Target, a NIPSNAP family protein from Alphaproteobacteria: MRYELRIYEPQEGRAEALRQRFEQHVLRIFPRHGIEVVGVFAPEPADGRLCYLTRFPDGAASEAAWARFNADAEWRDIKAASEREAGGPLMKAQSVTVLAALRPELALG

Starting antibody Fv: VH: EVQLVESGGGLVKPGGSLKLSCAASGFIVRKKDMSWVRQSPEKRLEWVAEVQKYEDSTYYPDTLTGRFTISRDNAKNTLYLEMTSLRSEDTAMYYCASDVNNKDYWGQGTLVTVSA VL: DIVMTQSPSSLAVSVGEKVTMSCRSSQSLLYGEDIDDMLAWFQQKPGQSPKMLIYWASYRQSGVPDRFTGSGSGTDFTLTISSVQAEDLAVYYCKQDYKGKTFGGGTKLEIK

The site combines helical residues (Trp66, Ala67, Asn70, Lys79, Glu83), strand residues (Glu9, Lys92, Gln94) and loop residues (Glu12, Asp47, Arg49, Pro89, Met91). At the start, VH makes largely polar contacts around Glu9, Glu12, Arg49 and Lys92, while VL reaches the helices and the stretch around Pro89.

All structures and binding outcomes here come from computation, and none is measured. Numbering is sequential along each chain. Binder residues are marked VH or VL, and unmarked residues are the target's. The baseline is the best design so far.

## Step 1: VH 102

What does VH N102R do in CDR-H3?

Prediction: It comes out behind the starting design. VH Asn102 rests against Gln11 and hydrogen-bonds to the Glu12 backbone, whereas the variant cannot be placed reliably. The longer, charged arginine may be hard to fit in this arrangement.

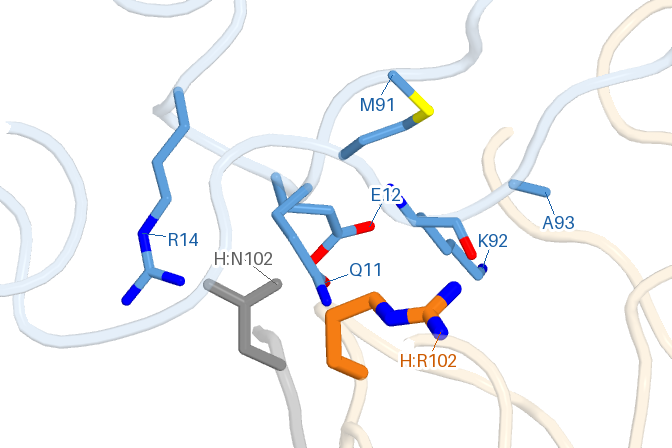
VH N102R overlaid on the earlier pose near Gln11, Glu12 and Arg14, with the old side chain gray, the new one orange and target residues blue. Dashes in these pictures mark polar contacts in a single prediction; the description keeps to bonds found in a majority of the models.

## Step 2: CDR-H3 and CDR-L1

How do VH N101K, VH N102R and VL I35G fare together?

Prediction: Predicted binding is reduced. In the baseline, both VH asparagines hydrogen-bond with Glu12, and VL Ile35 lies against Asn70. The variant's binding mode is uncertain, and the loss cannot be assigned to one change.

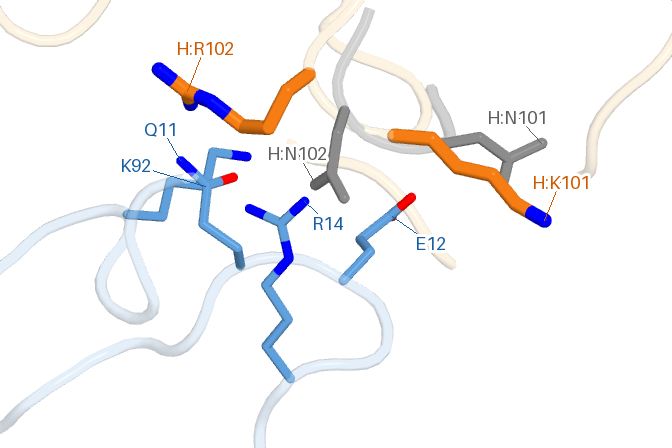
VH N101K and N102R overlaid on the earlier pose near Gln11, Glu12, Arg14 and Lys92.

## Step 3: VH 52

What follows from VH Q52K in CDR-H2?

Prediction: The change is predicted to be beneficial. VH Gln52 has no lasting target contact, but the lysine forms a salt bridge with Glu9. A positive charge plausibly suits this spot all the more because the acidic VH Asp33 also lies near Glu9. VH Lys52 joins the baseline.

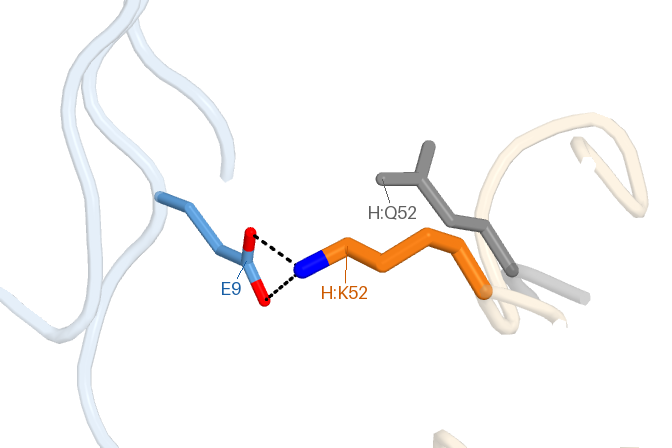
VH Q52K beside Glu9.

## Step 4: VH 102 with VL 31 and 33

What happens with VH N102R, VL Y31L and VL E33A?

Prediction: The variant comes out ahead, and the antibody shifts on the target. VL Leu31 packs against Gln94 and Val96 and makes a backbone hydrogen bond with Arg6, where the tyrosine had no stable contact. VL Glu33 lay against Val96, while the alanine meets Tyr8 and Trp66, aromatic neighbors that may prefer a small nonpolar group. VH position 102 trades its hydrogen bond to the Glu12 backbone for bonds to the Met91 and Lys92 backbone.

Elsewhere, VH Lys53 pairs with Glu9 and VL Leu30 reaches Trp66 and Ala67, while the salt bridges from VH Lys32 to Glu12 and VH Asp33 to Lys92 are lost. All three changes carry forward and share the credit. Comparison with step 1 suggests that VH Arg102 depends on its context.

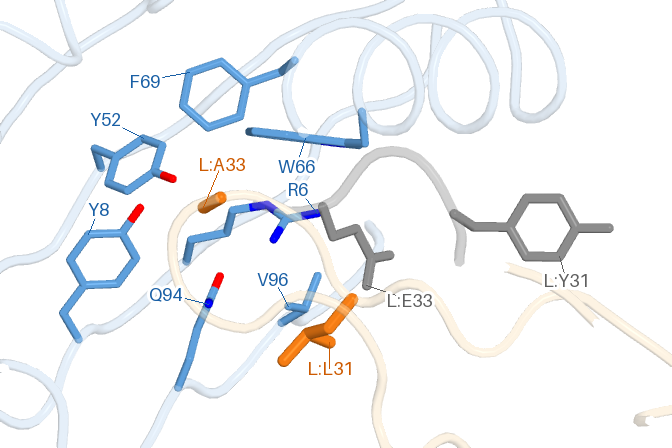
VL E33A and Y31L near Arg6, Tyr8, Trp66, Gln94 and Val96, with the old binder overlaid on the new pose.

## Step 5: VH 101 with VL 32 and 59

How does the baseline respond to VH N101K, VL G32L and VL Y59H?

Prediction: Predicted binding is sharply reduced, and no dependable pose emerges. VH Asn101 has no regular contact in this baseline. VL Gly32 makes a backbone hydrogen bond with Gln94, and VL Tyr59 hydrogen-bonds to Lys79 and Glu83 while touching Pro89. Disturbing either could be costly, but the effects cannot be separated.

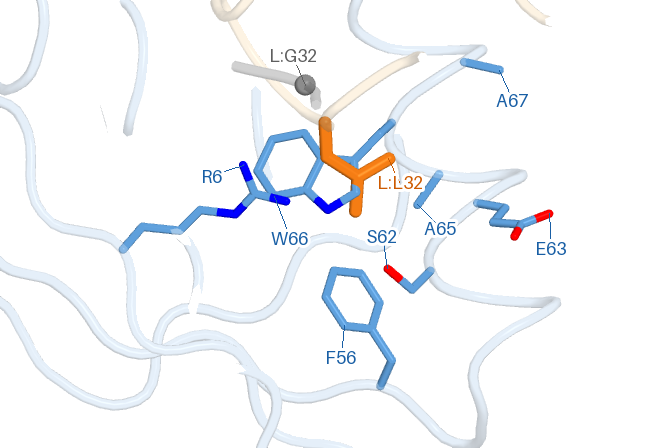
VL G32L overlaid on the earlier pose near Arg6, Glu63, Trp66 and Ala67.

## Step 6: VL 35

What is the effect of VL I35G alone?

Prediction: It falls far behind the baseline. VL Ile35 packs against Met91, Ala93 and Gln94. Glycine removes that side chain and makes the backbone more flexible, which may be why this version of CDR-L1 no longer yields a clear placement.

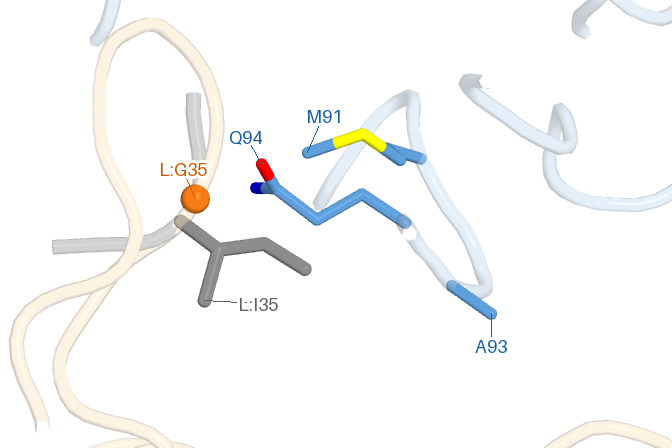
VL I35G beside Met91, Ala93 and Gln94.

## Step 7: VL 38

What about VL M38A, in the same loop?

Prediction: It is predicted to be strongly deleterious, leaving the pose unresolved. VL Met38 has no persistent target contact in the baseline, so contacts do not explain the result. It may support the loop from within.

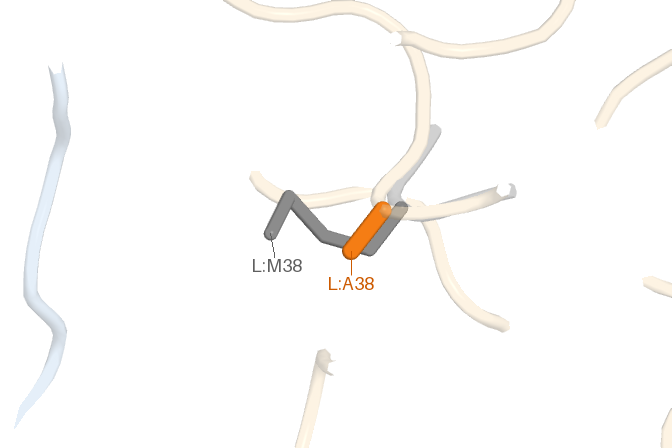
VL M38A, with no target residue near enough to draw.

## Step 8: VL 34 to 36

How do VL D34E, I35V and D36E compare with the baseline?

Prediction: They come out far behind, with no trustworthy pose. VL Asp34 forms salt bridges with Arg21 and Lys79, VL Asp36 does so with Arg76 and Lys79, and VL Ile35 packs around Met91. The changes preserve charge and polarity, so side-chain length may matter somewhere in this stretch.

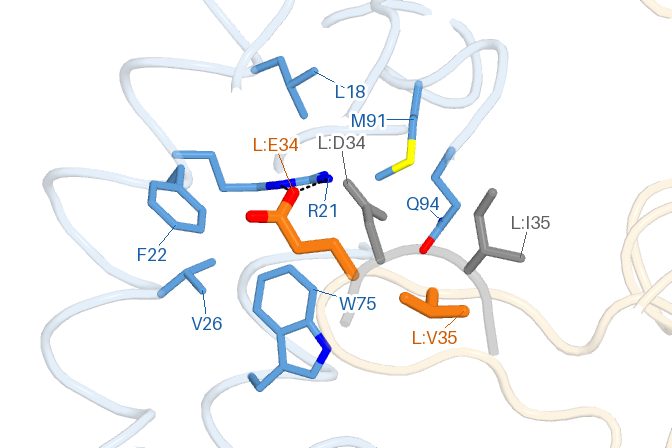
VL D34E and I35V near Arg21, Trp75, Met91 and Gln94.

## Step 9: VH 53 with VL 30 and 32

What comes of VH K53V, VL L30I and VL G32S?

Prediction: Predicted binding drops steeply, and the arrangement becomes uncertain. Valine cannot reproduce the salt bridge from VH Lys53 to Glu9. Isoleucine reshapes the VL Leu30 contact with Trp66, Ala67 and Asn70, and serine may constrain the backbone where VL Gly32 bonds to Gln94. Any of these could contribute.

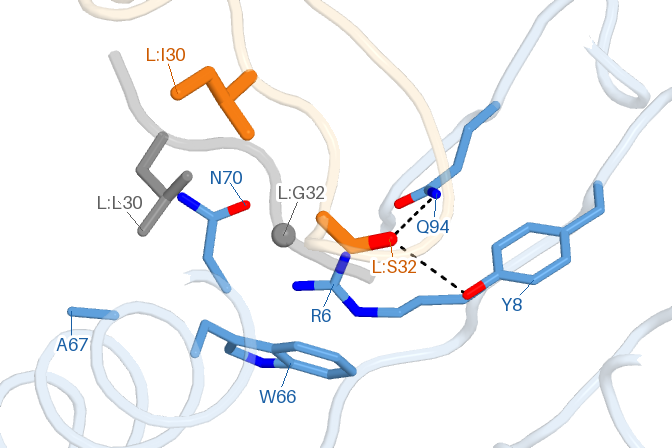
VL G32S and L30I near Trp66, Ala67, Asn70 and Gln94.

## Step 10: VL 32, 35 and 59

What results from combining VL G32L, I35G and Y59H?

Prediction: Predicted binding is improved, and the pose moves again. VL Leu32 packs against Trp66, Ala67 and Asn70, replacing the glycine's backbone bond to Gln94. VL Gly35 gives up the isoleucine's contacts and only grazes Asn70 and Lys79. VL His59 keeps Pro89 but loses the tyrosine's hydrogen bonds.

VH Lys32 regains Glu12 and VH Asp33 regains Lys92, while VH Lys53 leaves Glu9 and VL Leu30 leaves Trp66 and Ala67. These same changes accompanied losses in steps 5 and 6, so they seem to depend on their partners. Perhaps VL Gly35 lets the loop present VL Leu32 to the helix. All three enter the baseline.

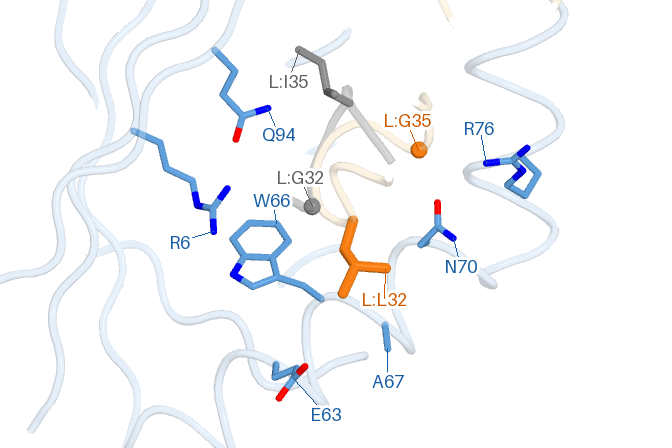
VL G32L and I35G near Trp66, Ala67, Asn70 and Gln94.

## Step 11: VH 56 with VL 37 and 58

Do VH D56G, VL D37N and VL S58T make a difference?

Prediction: The set is predicted to be highly deleterious, and the model finds no convincing placement. None of the original residues consistently touches the target, so the contacts offer no explanation. Altered loop shape is one possibility.

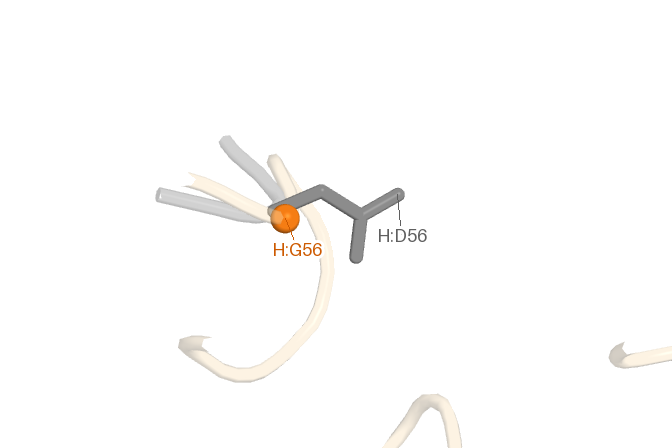
VH D56G overlaid on the earlier pose, with no target residue within drawing range.

## Step 12: VH 54 with VL 30 and 33

Where do VH Y54R, VL L30Q and VL A33V leave the design?

Prediction: It lands far behind, in an ill-defined pose. VH Tyr54 lies against Glu9, Asp47 and Arg49, and arginine replaces its ring with a flexible, charged chain. Valine adds bulk where VL Ala33 meets Trp66. VL Leu30 only brushes Asn70, though its change cannot be ruled out as a cause.

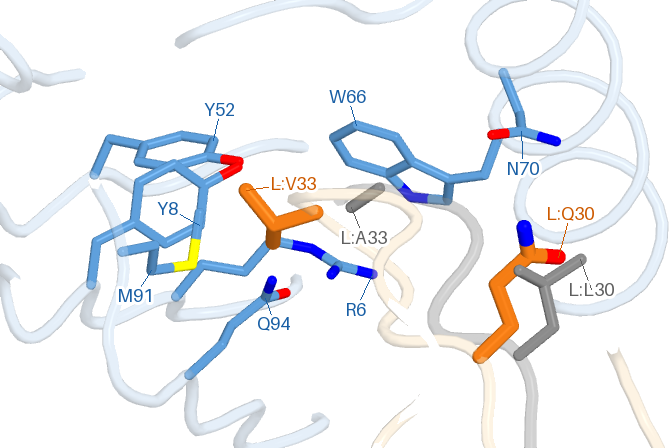
VL A33V and L30Q overlaid on the earlier pose near Tyr8, Trp66 and Asn70.

## Step 13: VH 57

What does VH S57K do in CDR-H2?

Prediction: It is predicted to be neutral. Neither serine nor lysine holds a contact with the target, so unlike in step 3, the added charge finds no partner. The baseline keeps serine.

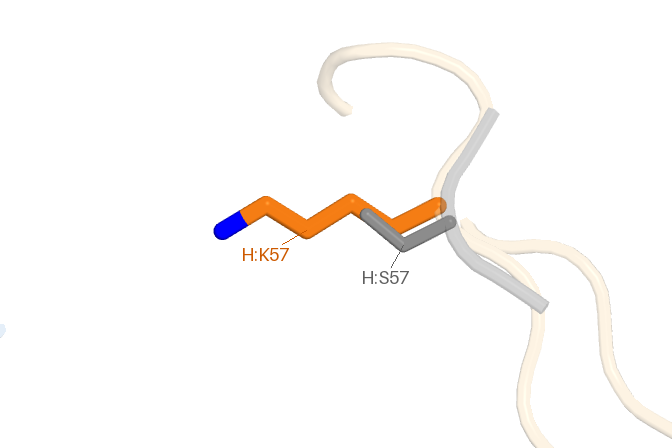
VH S57K, with no target residue close enough to show.

## Step 14: VL 32

What if VL L32G restores the starting residue?

Prediction: Predicted binding is greatly reduced, and the pose is no longer secure. Glycine has no side chain to lay against Trp66, Ala67 and Asn70. This single change shows that the current baseline relies on VL Leu32, probably through that packing.

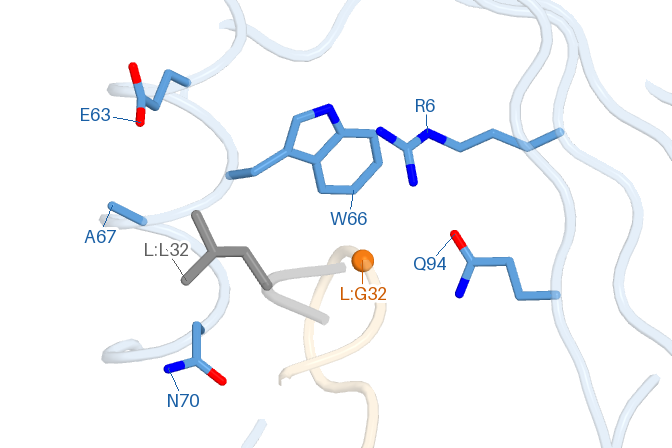
VL L32G overlaid on the earlier pose near Trp66, Ala67 and Asn70.

## Step 15: VH 52 with VL 30 and 32

How do VH K52N, VL L30F and VL L32I perform?

Prediction: They trail the baseline by a wide margin, without a credible pose. Asparagine cannot keep the salt bridge to Glu9. Isoleucine branches closer to the backbone than VL Leu32 and may fit the Trp66 helix less well, while phenylalanine enlarges a residue that skims Asn70. Their separate effects are unknown.

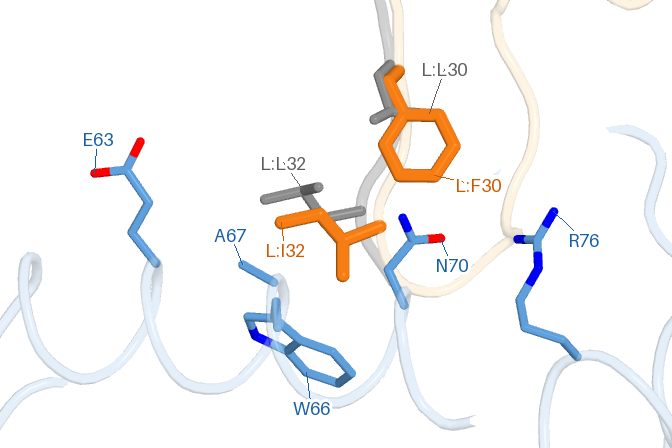
VL L32I and L30F overlaid on the earlier pose near Trp66, Ala67 and Asn70.

## Step 16: VH 54 with VL 33 and 36

What is the outcome of VH Y54W, VL A33I and VL D36S?

Prediction: The combination is predicted to be very deleterious, and its placement is doubtful. Tryptophan enlarges the ring against Glu9, Asp47 and Arg49, and isoleucine may crowd Trp66. Serine removes the salt bridge from VL Asp36 to Lys79, although it also removes a like charge near Glu83. No single cause is isolated.

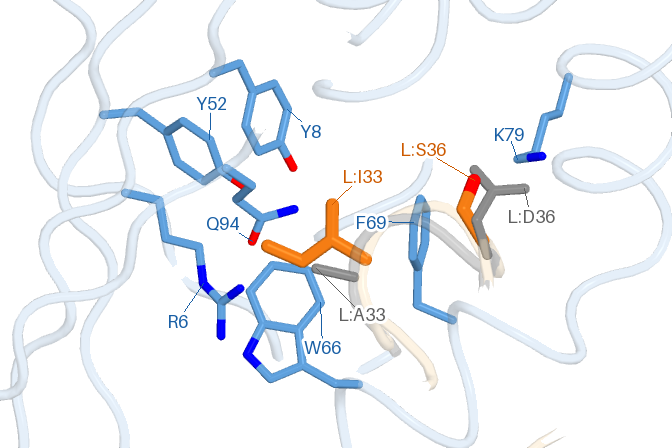
VL A33I and D36S overlaid on the earlier pose near Tyr8, Trp66 and Lys79.

## Step 17: VH 54

How does VH Y54P fare by itself?

Prediction: It comes out far behind, with no settled pose. Proline removes the aromatic surface that meets Glu9, Asp47 and Arg49, and it restricts the CDR-H2 backbone. Together with steps 12 and 16, this suggests that tyrosine's particular shape suits the spot, though only proline is tested alone.

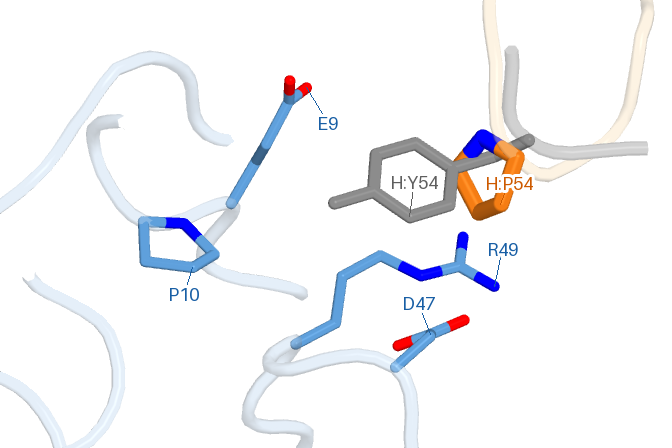
VH Y54P overlaid on the earlier pose near Glu9, Pro10, Asp47 and Arg49.

## What the target wants

The best design is that of step 10, carrying VH Q52K and N102R with VL Y31L, G32L, E33A, I35G and Y59H. It comes out far ahead of the start in the prediction, with a confidently modelled interface.

Final sequence: VH: EVQLVESGGGLVKPGGSLKLSCAASGFIVRKKDMSWVRQSPEKRLEWVAEVKKYEDSTYYPDTLTGRFTISRDNAKNTLYLEMTSLRSEDTAMYYCASDVNRKDYWGQGTLVTVSA VL: DIVMTQSPSSLAVSVGEKVTMSCRSSQSLLLLADGDDMLAWFQQKPGQSPKMLIYWASHRQSGVPDRFTGSGSGTDFTLTISSVQAEDLAVYYCKQDYKGKTFGGGTKLEIK

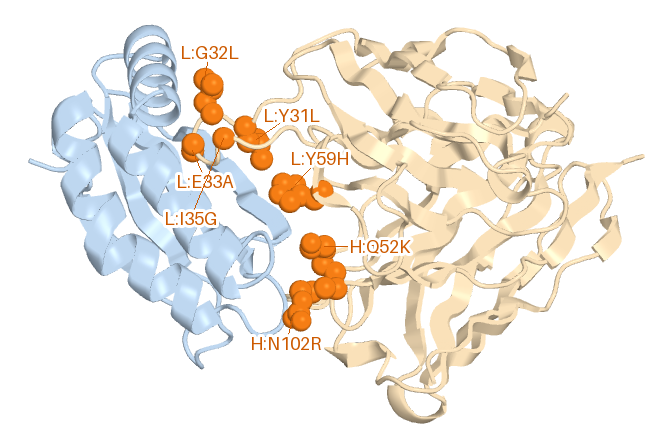
The final complex, with the target pale blue, the binder pale orange and side chains that differ from the start as orange spheres.

On VH, the predictions favor charges with a partner: VH Lys52 for Glu9, VH Lys32 for Glu12, VH Glu55 for Arg49, and VH Asp33 and VH Asp99 for Lys92. They also favor the ring of VH Tyr54 against Glu9, Asp47 and Arg49. VH Asn101 and VH Arg102 hydrogen-bond with Glu12, although the arginine sits near the like charge of Arg14 and is accepted only in combination.

On VL, they favor nonpolar packing on the Trp66 helix, with leucine at VL 32 and a small alanine at VL 33, accompanied by glycine at VL 35. VL Tyr55, VL Trp56 and VL His59 cover Pro89 with their rings, VL Trp56 also reaches Met91 and Lys92, and VL Asp36 supplies an acid for Lys79.

The predictions argue against replacing VH Tyr54, stripping the side chain from VL Leu32 or shrinking VL Met38. Less certainly, they disfavor added bulk at VL 33 and lysine at VH 101, both tested only in groups. Changes in CDR-L1 are best judged together, since a substitution that is predicted to hurt alone can belong to a favored combination.